Reshaping a nanobody against a LexA DNA-binding domain

The starting design is a 115-residue nanobody that rests its CDR2 and CDR3 loops against a mostly helical patch of its target, a LexA repressor DNA-binding domain-containing protein from Paenibacillus. Nothing here has been measured: the structures and the effects on binding are all computed predictions.

Target sequence: MTTKSIADKPLSRRQQEVYDFIADFIDSKGYGPSIREIADAFMFESPSSAFSHVDMLIRKGYLNHKAGGVRTLSLTDKSGRRIAMVSQAGVMEWIAQQSNQHAKDAAVYALLTDLQDGIQTGRIC

Starting nanobody: QLQLVESGGGLVQAGGSMRLSCAASRNTDGYTMGWHRQAPGKQRELVAKIRDDGTKYADSVKGRFTISRDNTKNTVYLQMNSLKVEDTAVYYCAAGKYSTDLAYWGQGTQVTVSS

Residues are numbered sequentially along each chain, not by an antibody scheme. In CDR3, Tyr98 lies against the target's Phe21 and Phe42 and hydrogen-bonds to its Asp24 and the backbone of Phe21. Ser99 makes a backbone-to-backbone hydrogen bond with target Ala41 and touches both that residue and Met43, while Thr100 rests on target Asp40 and Ala41.

In CDR2, Lys49 and Arg51 lean on the target's Met43. Arg51 also meets target Phe42 and sits near the like charge of target Arg14, which forms a salt bridge with the nanobody's Asp53. Each mutant is built from the best nanobody so far, called the baseline, and compared with it.

Judged against the starting design, Gly54→Val/Tyr98→Lys/Ser99→Leu confers greatly diminished predicted binding. Gly54 only grazes the target's Met43, but the other substitutions remove an aromatic ring from target Phe21 and Phe42 and add bulk beside Ala41. No reliable pose emerges, and this mutant alone cannot say which change is responsible.

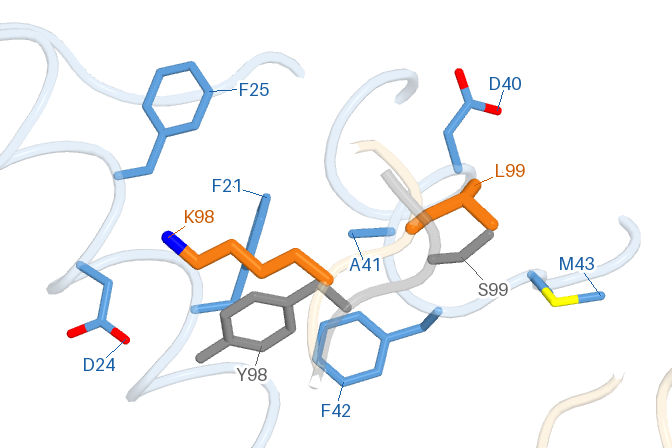
Ser99→Leu and Tyr98→Lys laid onto the earlier pose near target Phe21, Ala41 and Phe42, with old side chains gray, new ones orange and target residues blue. Throughout, dashed lines are the polar contacts of just the one model drawn; the text follows the consensus of the predictions, so the two can differ.

Swapping in Gly30→His is expected to leave the nanobody about as good a binder as before. This CDR1 glycine has no steady partner, whereas histidine lies against the target's Arg13 and hydrogen-bonds to it. The extra contact brings no evident benefit, so glycine stays.

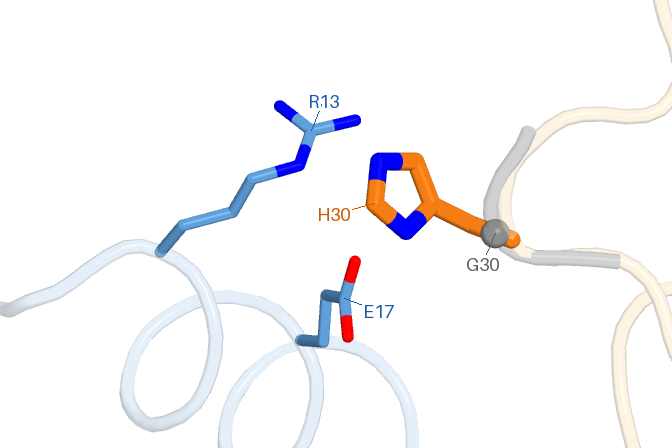
Gly30→His with target Arg13 and Glu17.

Lys56→Val seems not to matter for predicted binding. The CDR2 lysine just brushes the target's Met43, and valine settles against it more fully. The hydrophobic pairing is chemically sensible but does not displace the baseline.

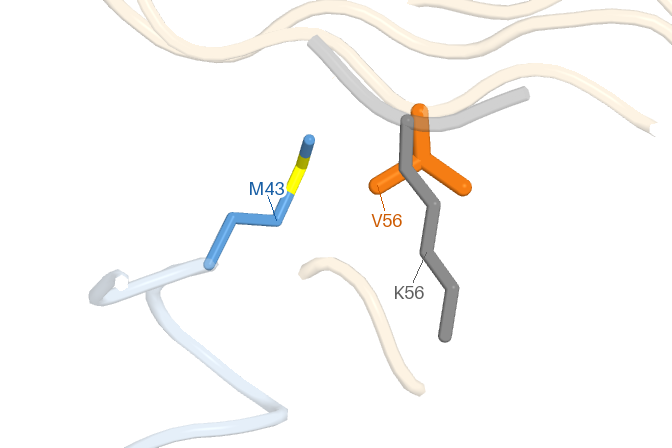
Lys56→Val with target Met43.

Compared with the baseline, Tyr98→Lys alone sharply reduces modelled binding, leaving no dependable pose. A flexible, charged chain is probably a poor replacement for a flat ring against the target's Phe21 and Phe42, even with acidic Asp24 nearby. This substitution would be enough to explain the earlier triple mutant's decline.

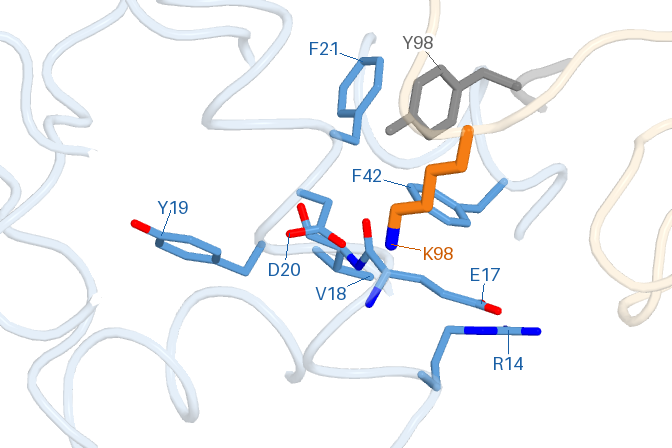
Tyr98→Lys laid onto the earlier pose, with target Glu17, Asp20, Phe21 and Phe42.

Introducing Ser99→Lys is predicted to make the nanobody a far weaker binder, with no trustworthy placement on the target. Serine sits close enough to bond backbone to backbone with target Ala41. Lysine has the same backbone groups, so the likely problem is fitting its long, charged side chain beside target Ala41 and Met43.

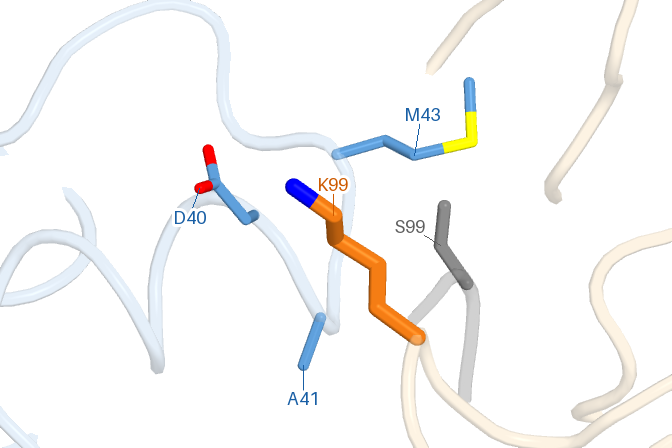
Ser99→Lys laid onto the earlier pose, with target Asp40, Ala41 and Met43.

Tyr98→Phe seems to hurt computed binding badly. Phenylalanine keeps a ring to offer the target's Phe21 and Phe42, yet the complex no longer has a clear arrangement. Only the hydroxyl is missing, which suggests that tyrosine's hydrogen bonding around target Asp24 and the Phe21 backbone is central to its role.

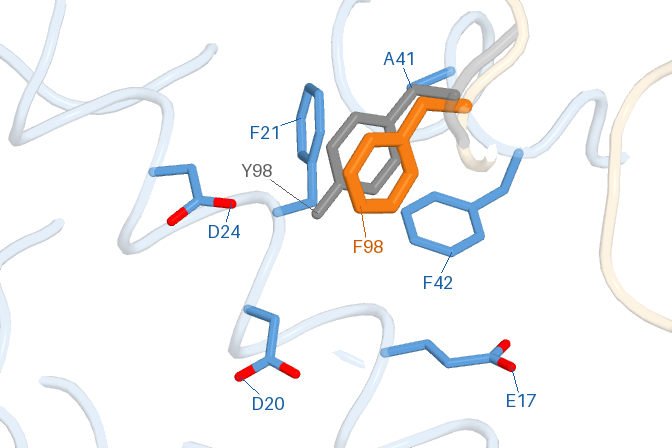
Tyr98→Phe with target Phe21, Asp24 and Phe42.

Against the baseline, Arg51→Leu/Asp52→Ser/Thr100→Phe gives much poorer predicted binding. It replaces the arginine lying on target Phe42 and Met43, removes a negative charge at the edge of target Arg14, and puts a large ring where threonine meets Asp40 and Ala41. Without a credible pose, these effects cannot be separated.

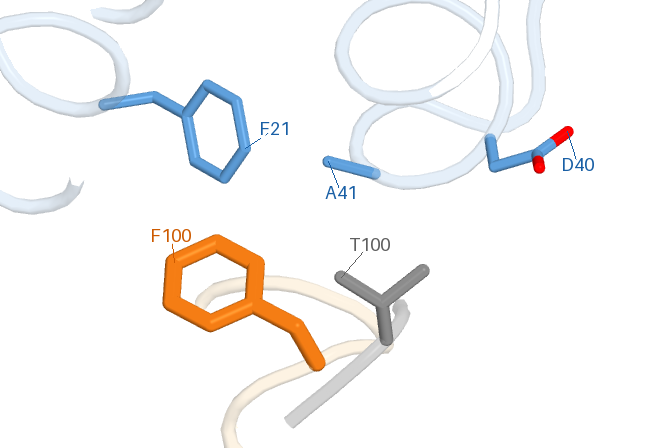
Thr100→Phe laid onto the earlier pose, with target Phe21, Asp40 and Ala41.

With Thr100→Pro, the nanobody is expected to bind far more weakly, and its position becomes uncertain. Proline gives up threonine's hydroxyl and backbone NH beside the target's Asp40 and Ala41. It also restricts the preceding residue, so it may disturb the bond from Ser99 to the target backbone.

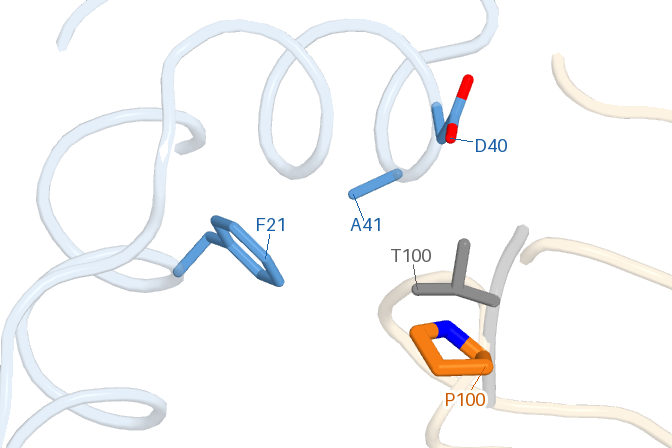
Thr100→Pro with target Phe21, Asp40 and Ala41.

Thr100→Arg appears to do severe harm to modelled binding. A positive charge might seem a natural partner for the target's Asp40, but no convincing pose results. A plausible reading is that the surface at target Asp40 and Ala41 suits compact threonine better than a long side chain.

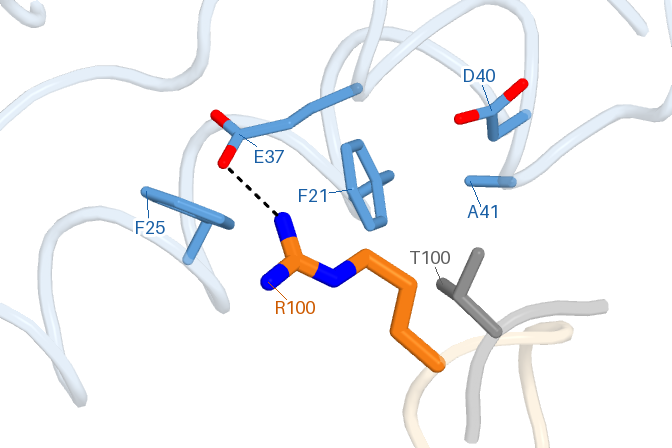
Thr100→Arg with target Phe21, Glu37, Asp40 and Ala41.

Judged against the baseline, Gly54→Lys confers improved predicted binding. Where glycine hardly reaches the target's Met43, lysine lies along both Met43 and Glu45. Its hydrocarbon stretch suits methionine and its charge may suit glutamate, although no salt bridge appears there.

Other contacts shift as well. The nanobody's Asp52 takes over from Asp53 in the salt bridge to target Arg14, and Ser99 trades its packing against target Ala41 for added hydrogen bonds to the backbone of Asp40 and Ala41. The gain may come partly from this resettling. Lys54 is carried forward in the new baseline.

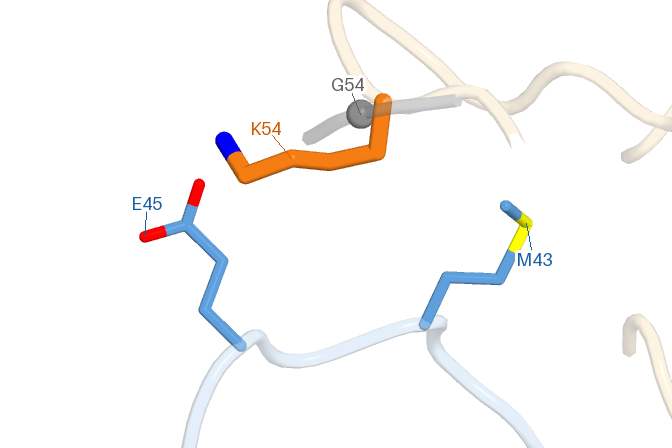
Gly54→Lys with target Met43 and Glu45.

Swapping in Thr55→Met/Lys97→Tyr/Tyr98→Arg is predicted to leave a much weaker binder with no settled pose. Thr55 and Lys97 only skim the target's Met43 and Asp24, respectively. Given the single substitutions at position 98, losing that tyrosine is the likeliest cause, though it is not isolated here.

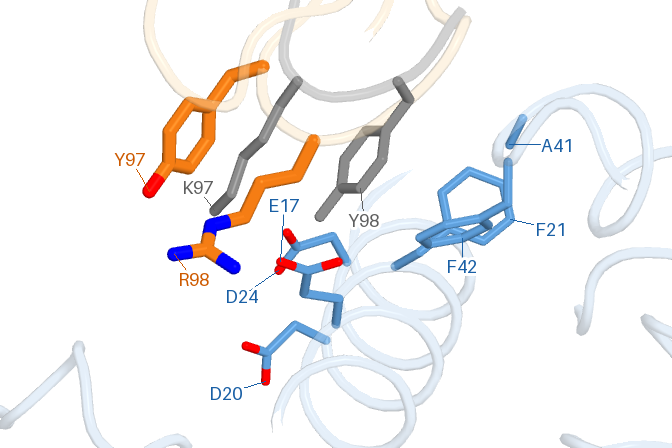
Tyr98→Arg and Lys97→Tyr with target Phe21, Asp24 and Phe42.

Thr32→Ser/Lys54→Ile/Ser99→Thr seems to hurt predicted binding. Position 32 in CDR1 stays marginal, its light touch moving from target Met43 to Ala41. Ile54 keeps target Met43 but loses Glu45, while Thr99 keeps the bonds to target Ala41 and presses against it but loses the bond to Asp40. Either loss, or the added branching, could contribute.

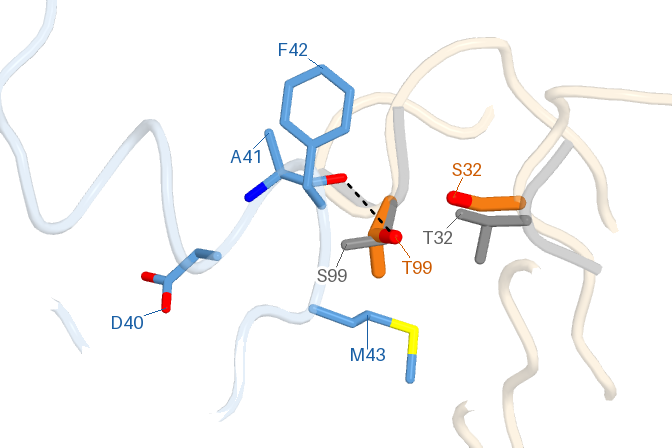
Ser99→Thr and Thr32→Ser with target Asp40, Ala41 and Met43.

Relative to the baseline, Arg51→Gln/Asp52→Tyr/Ser99→Ala improves computed binding. Gln51 hydrogen-bonds to the target's Arg14, where arginine brought a like charge, and also bonds to the backbone of target Ala41 while staying on Phe42. Tyr52 gives up the salt bridge to target Arg14, instead lying across Arg14 and Glu17 and hydrogen-bonding to Arg13 and Glu17.

Ala99 loses serine's extra hydrogen bonds but keeps the backbone link to target Ala41, nestling against that residue and Met43. Tyr98 now touches target Ala41 too, and Lys54 leaves target Glu45. Less repulsion and broader packing may explain the gain, but no single substitution can take the credit. All three join the baseline.

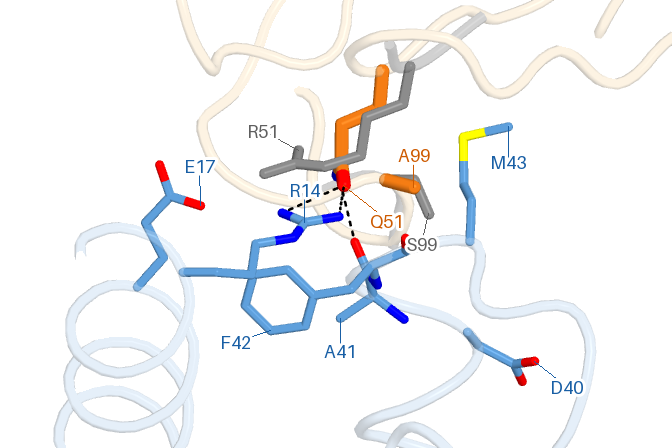
Arg51→Gln and Ser99→Ala with target Arg14, Ala41, Phe42 and Met43.

Introducing Tyr52→Asp/Lys54→Arg/Asp101→Gly is expected to weaken binding greatly, and no firm pose is found. The mutant removes the ring from target Arg14 and Glu17 and changes the side chain on Met43. Asp101 has no steady target contact, but glycine there could loosen CDR3. The cause remains unresolved.

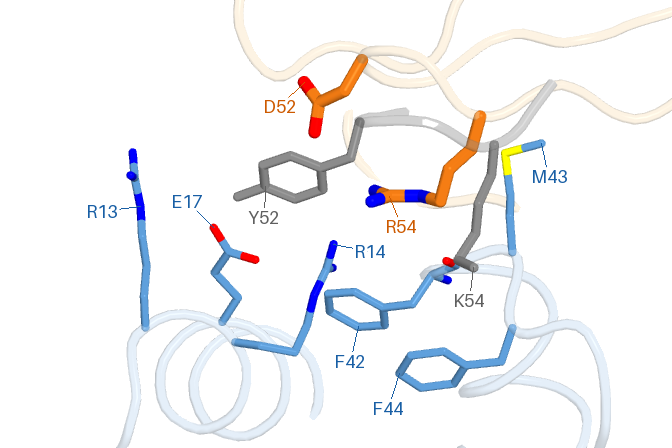
Lys54→Arg and Tyr52→Asp with target Arg13, Arg14, Glu17 and Met43.

Tyr52→Leu/Tyr98→Asn/Thr100→Val looks very damaging to modelled binding. Leu52 retains only a faint touch on the target's Arg14. Asn98 still meets target Phe21 and Ala41 but loses Phe42 and the hydrogen bonds. Val100 keeps threonine's contacts and adds target Phe21, so the missing tyrosines are the more likely explanation.

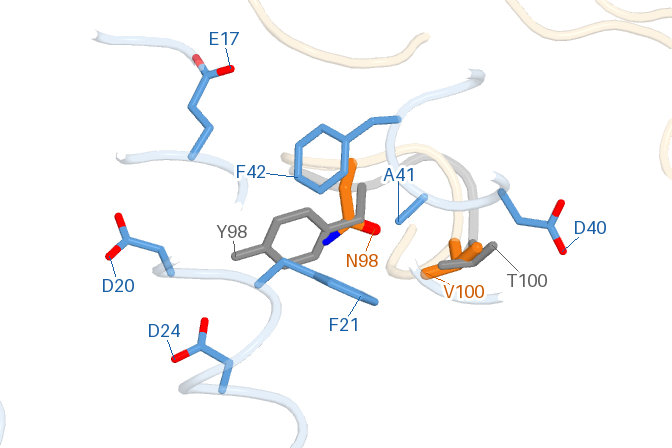
Tyr98→Asn and Thr100→Val with target Phe21, Asp24, Asp40 and Ala41.

Set against the baseline, Asp29→Glu/Tyr52→Asp/Lys54→Ser confers diminished predicted binding. In the baseline, Asp29 of CDR1 forms a salt bridge with target Arg13, which glutamate scarcely touches. Asp52 makes salt bridges to target Arg13 and Arg14 but lacks tyrosine's packing and its bond to Glu17. Ser54 stays on target Met43, and Thr100 slips off target Ala41. The new charge pairs apparently do not cover the losses.

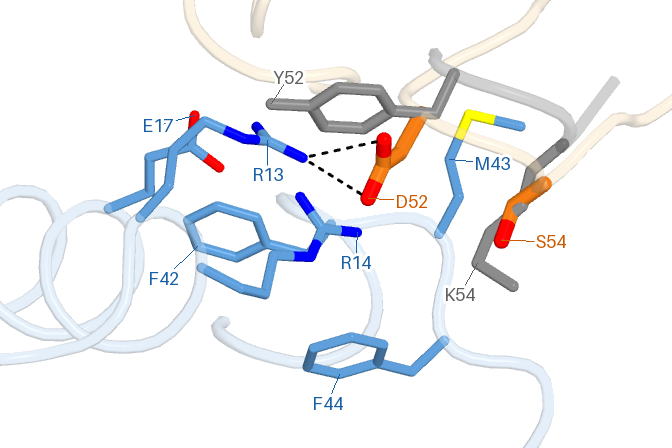
Tyr52→Asp and Lys54→Ser with target Arg13, Arg14, Glu17 and Met43.

Swapping in Ala103→Pro is predicted to leave the nanobody a stronger binder. Neither residue has a steady contact with the target, so contacts do not explain the gain. Proline may help hold CDR3 in a useful shape, though that is conjecture. Pro103 enters the baseline.

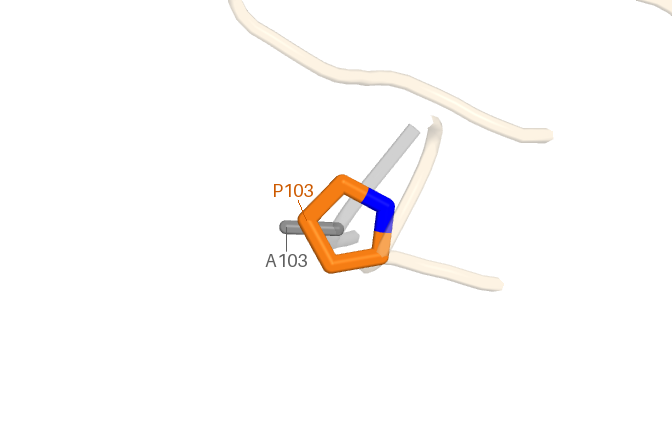
Ala103→Pro, with no target residue close enough to draw.

Gly30→His, tried on this baseline, seems to make little difference to predicted binding. Histidine again rests on the target's Arg13 and hydrogen-bonds to it, but the nanobody's Asp29 loses its salt bridge and Tyr52 its hydrogen bond to that same arginine. Arg13 appears simply to exchange partners, and glycine is kept.

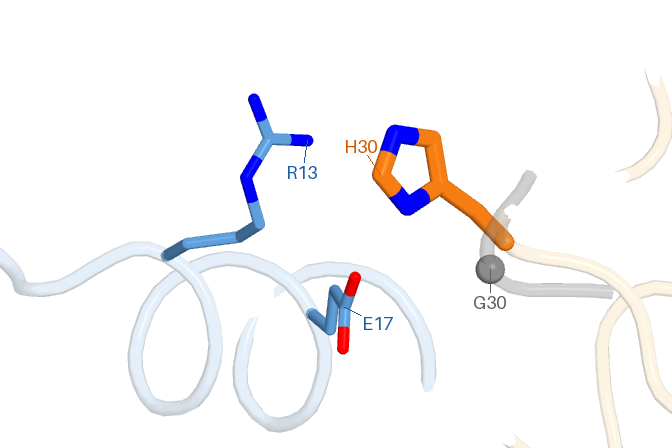
Gly30→His beside target Arg13 and Glu17.

The best design overall carries Arg51→Gln/Asp52→Tyr/Gly54→Lys/Ser99→Ala/Ala103→Pro. It is predicted to bind far better than the starting nanobody, with moderate confidence in the modelled interface.

Final nanobody: QLQLVESGGGLVQAGGSMRLSCAASRNTDGYTMGWHRQAPGKQRELVAKIQYDKTKYADSVKGRFTISRDNTKNTVYLQMNSLKVEDTAVYYCAAGKYATDLPYWGQGTQVTVSS

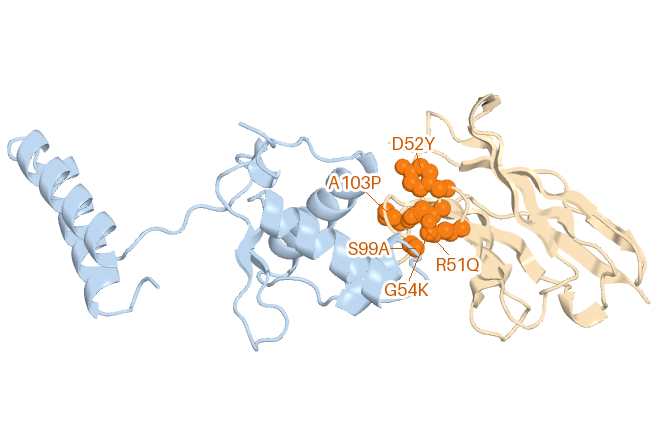
The whole final complex, with the target pale blue, the nanobody pale orange and the side chains that differ from the start as orange spheres.

For this target, the predictions favor a closely fitted CDR3. Position 98 wants tyrosine, with a ring for the target's Phe21 and Phe42 and a hydroxyl for hydrogen bonding near Asp24. Position 99 does best with a small residue, alanine or serine, whose backbone pairs with target Ala41, and position 100 with threonine against target Asp40 and Ala41. Proline is favored at 103, away from the contact surface.

In CDR2, the favored combination is neutral, polar glutamine at 51 beside target Arg14, tyrosine at 52 across target Arg13, Arg14 and Glu17, and lysine at 54, which joins Lys49 on target Met43. Asp29 in CDR1 supplies a charge partner for target Arg13. The predictions argue against replacing Tyr98, even with phenylalanine, against long, positively charged side chains at 99 or 100, and against proline at 100. They give no clear reward for the extra contacts of histidine at 30 or valine at 56.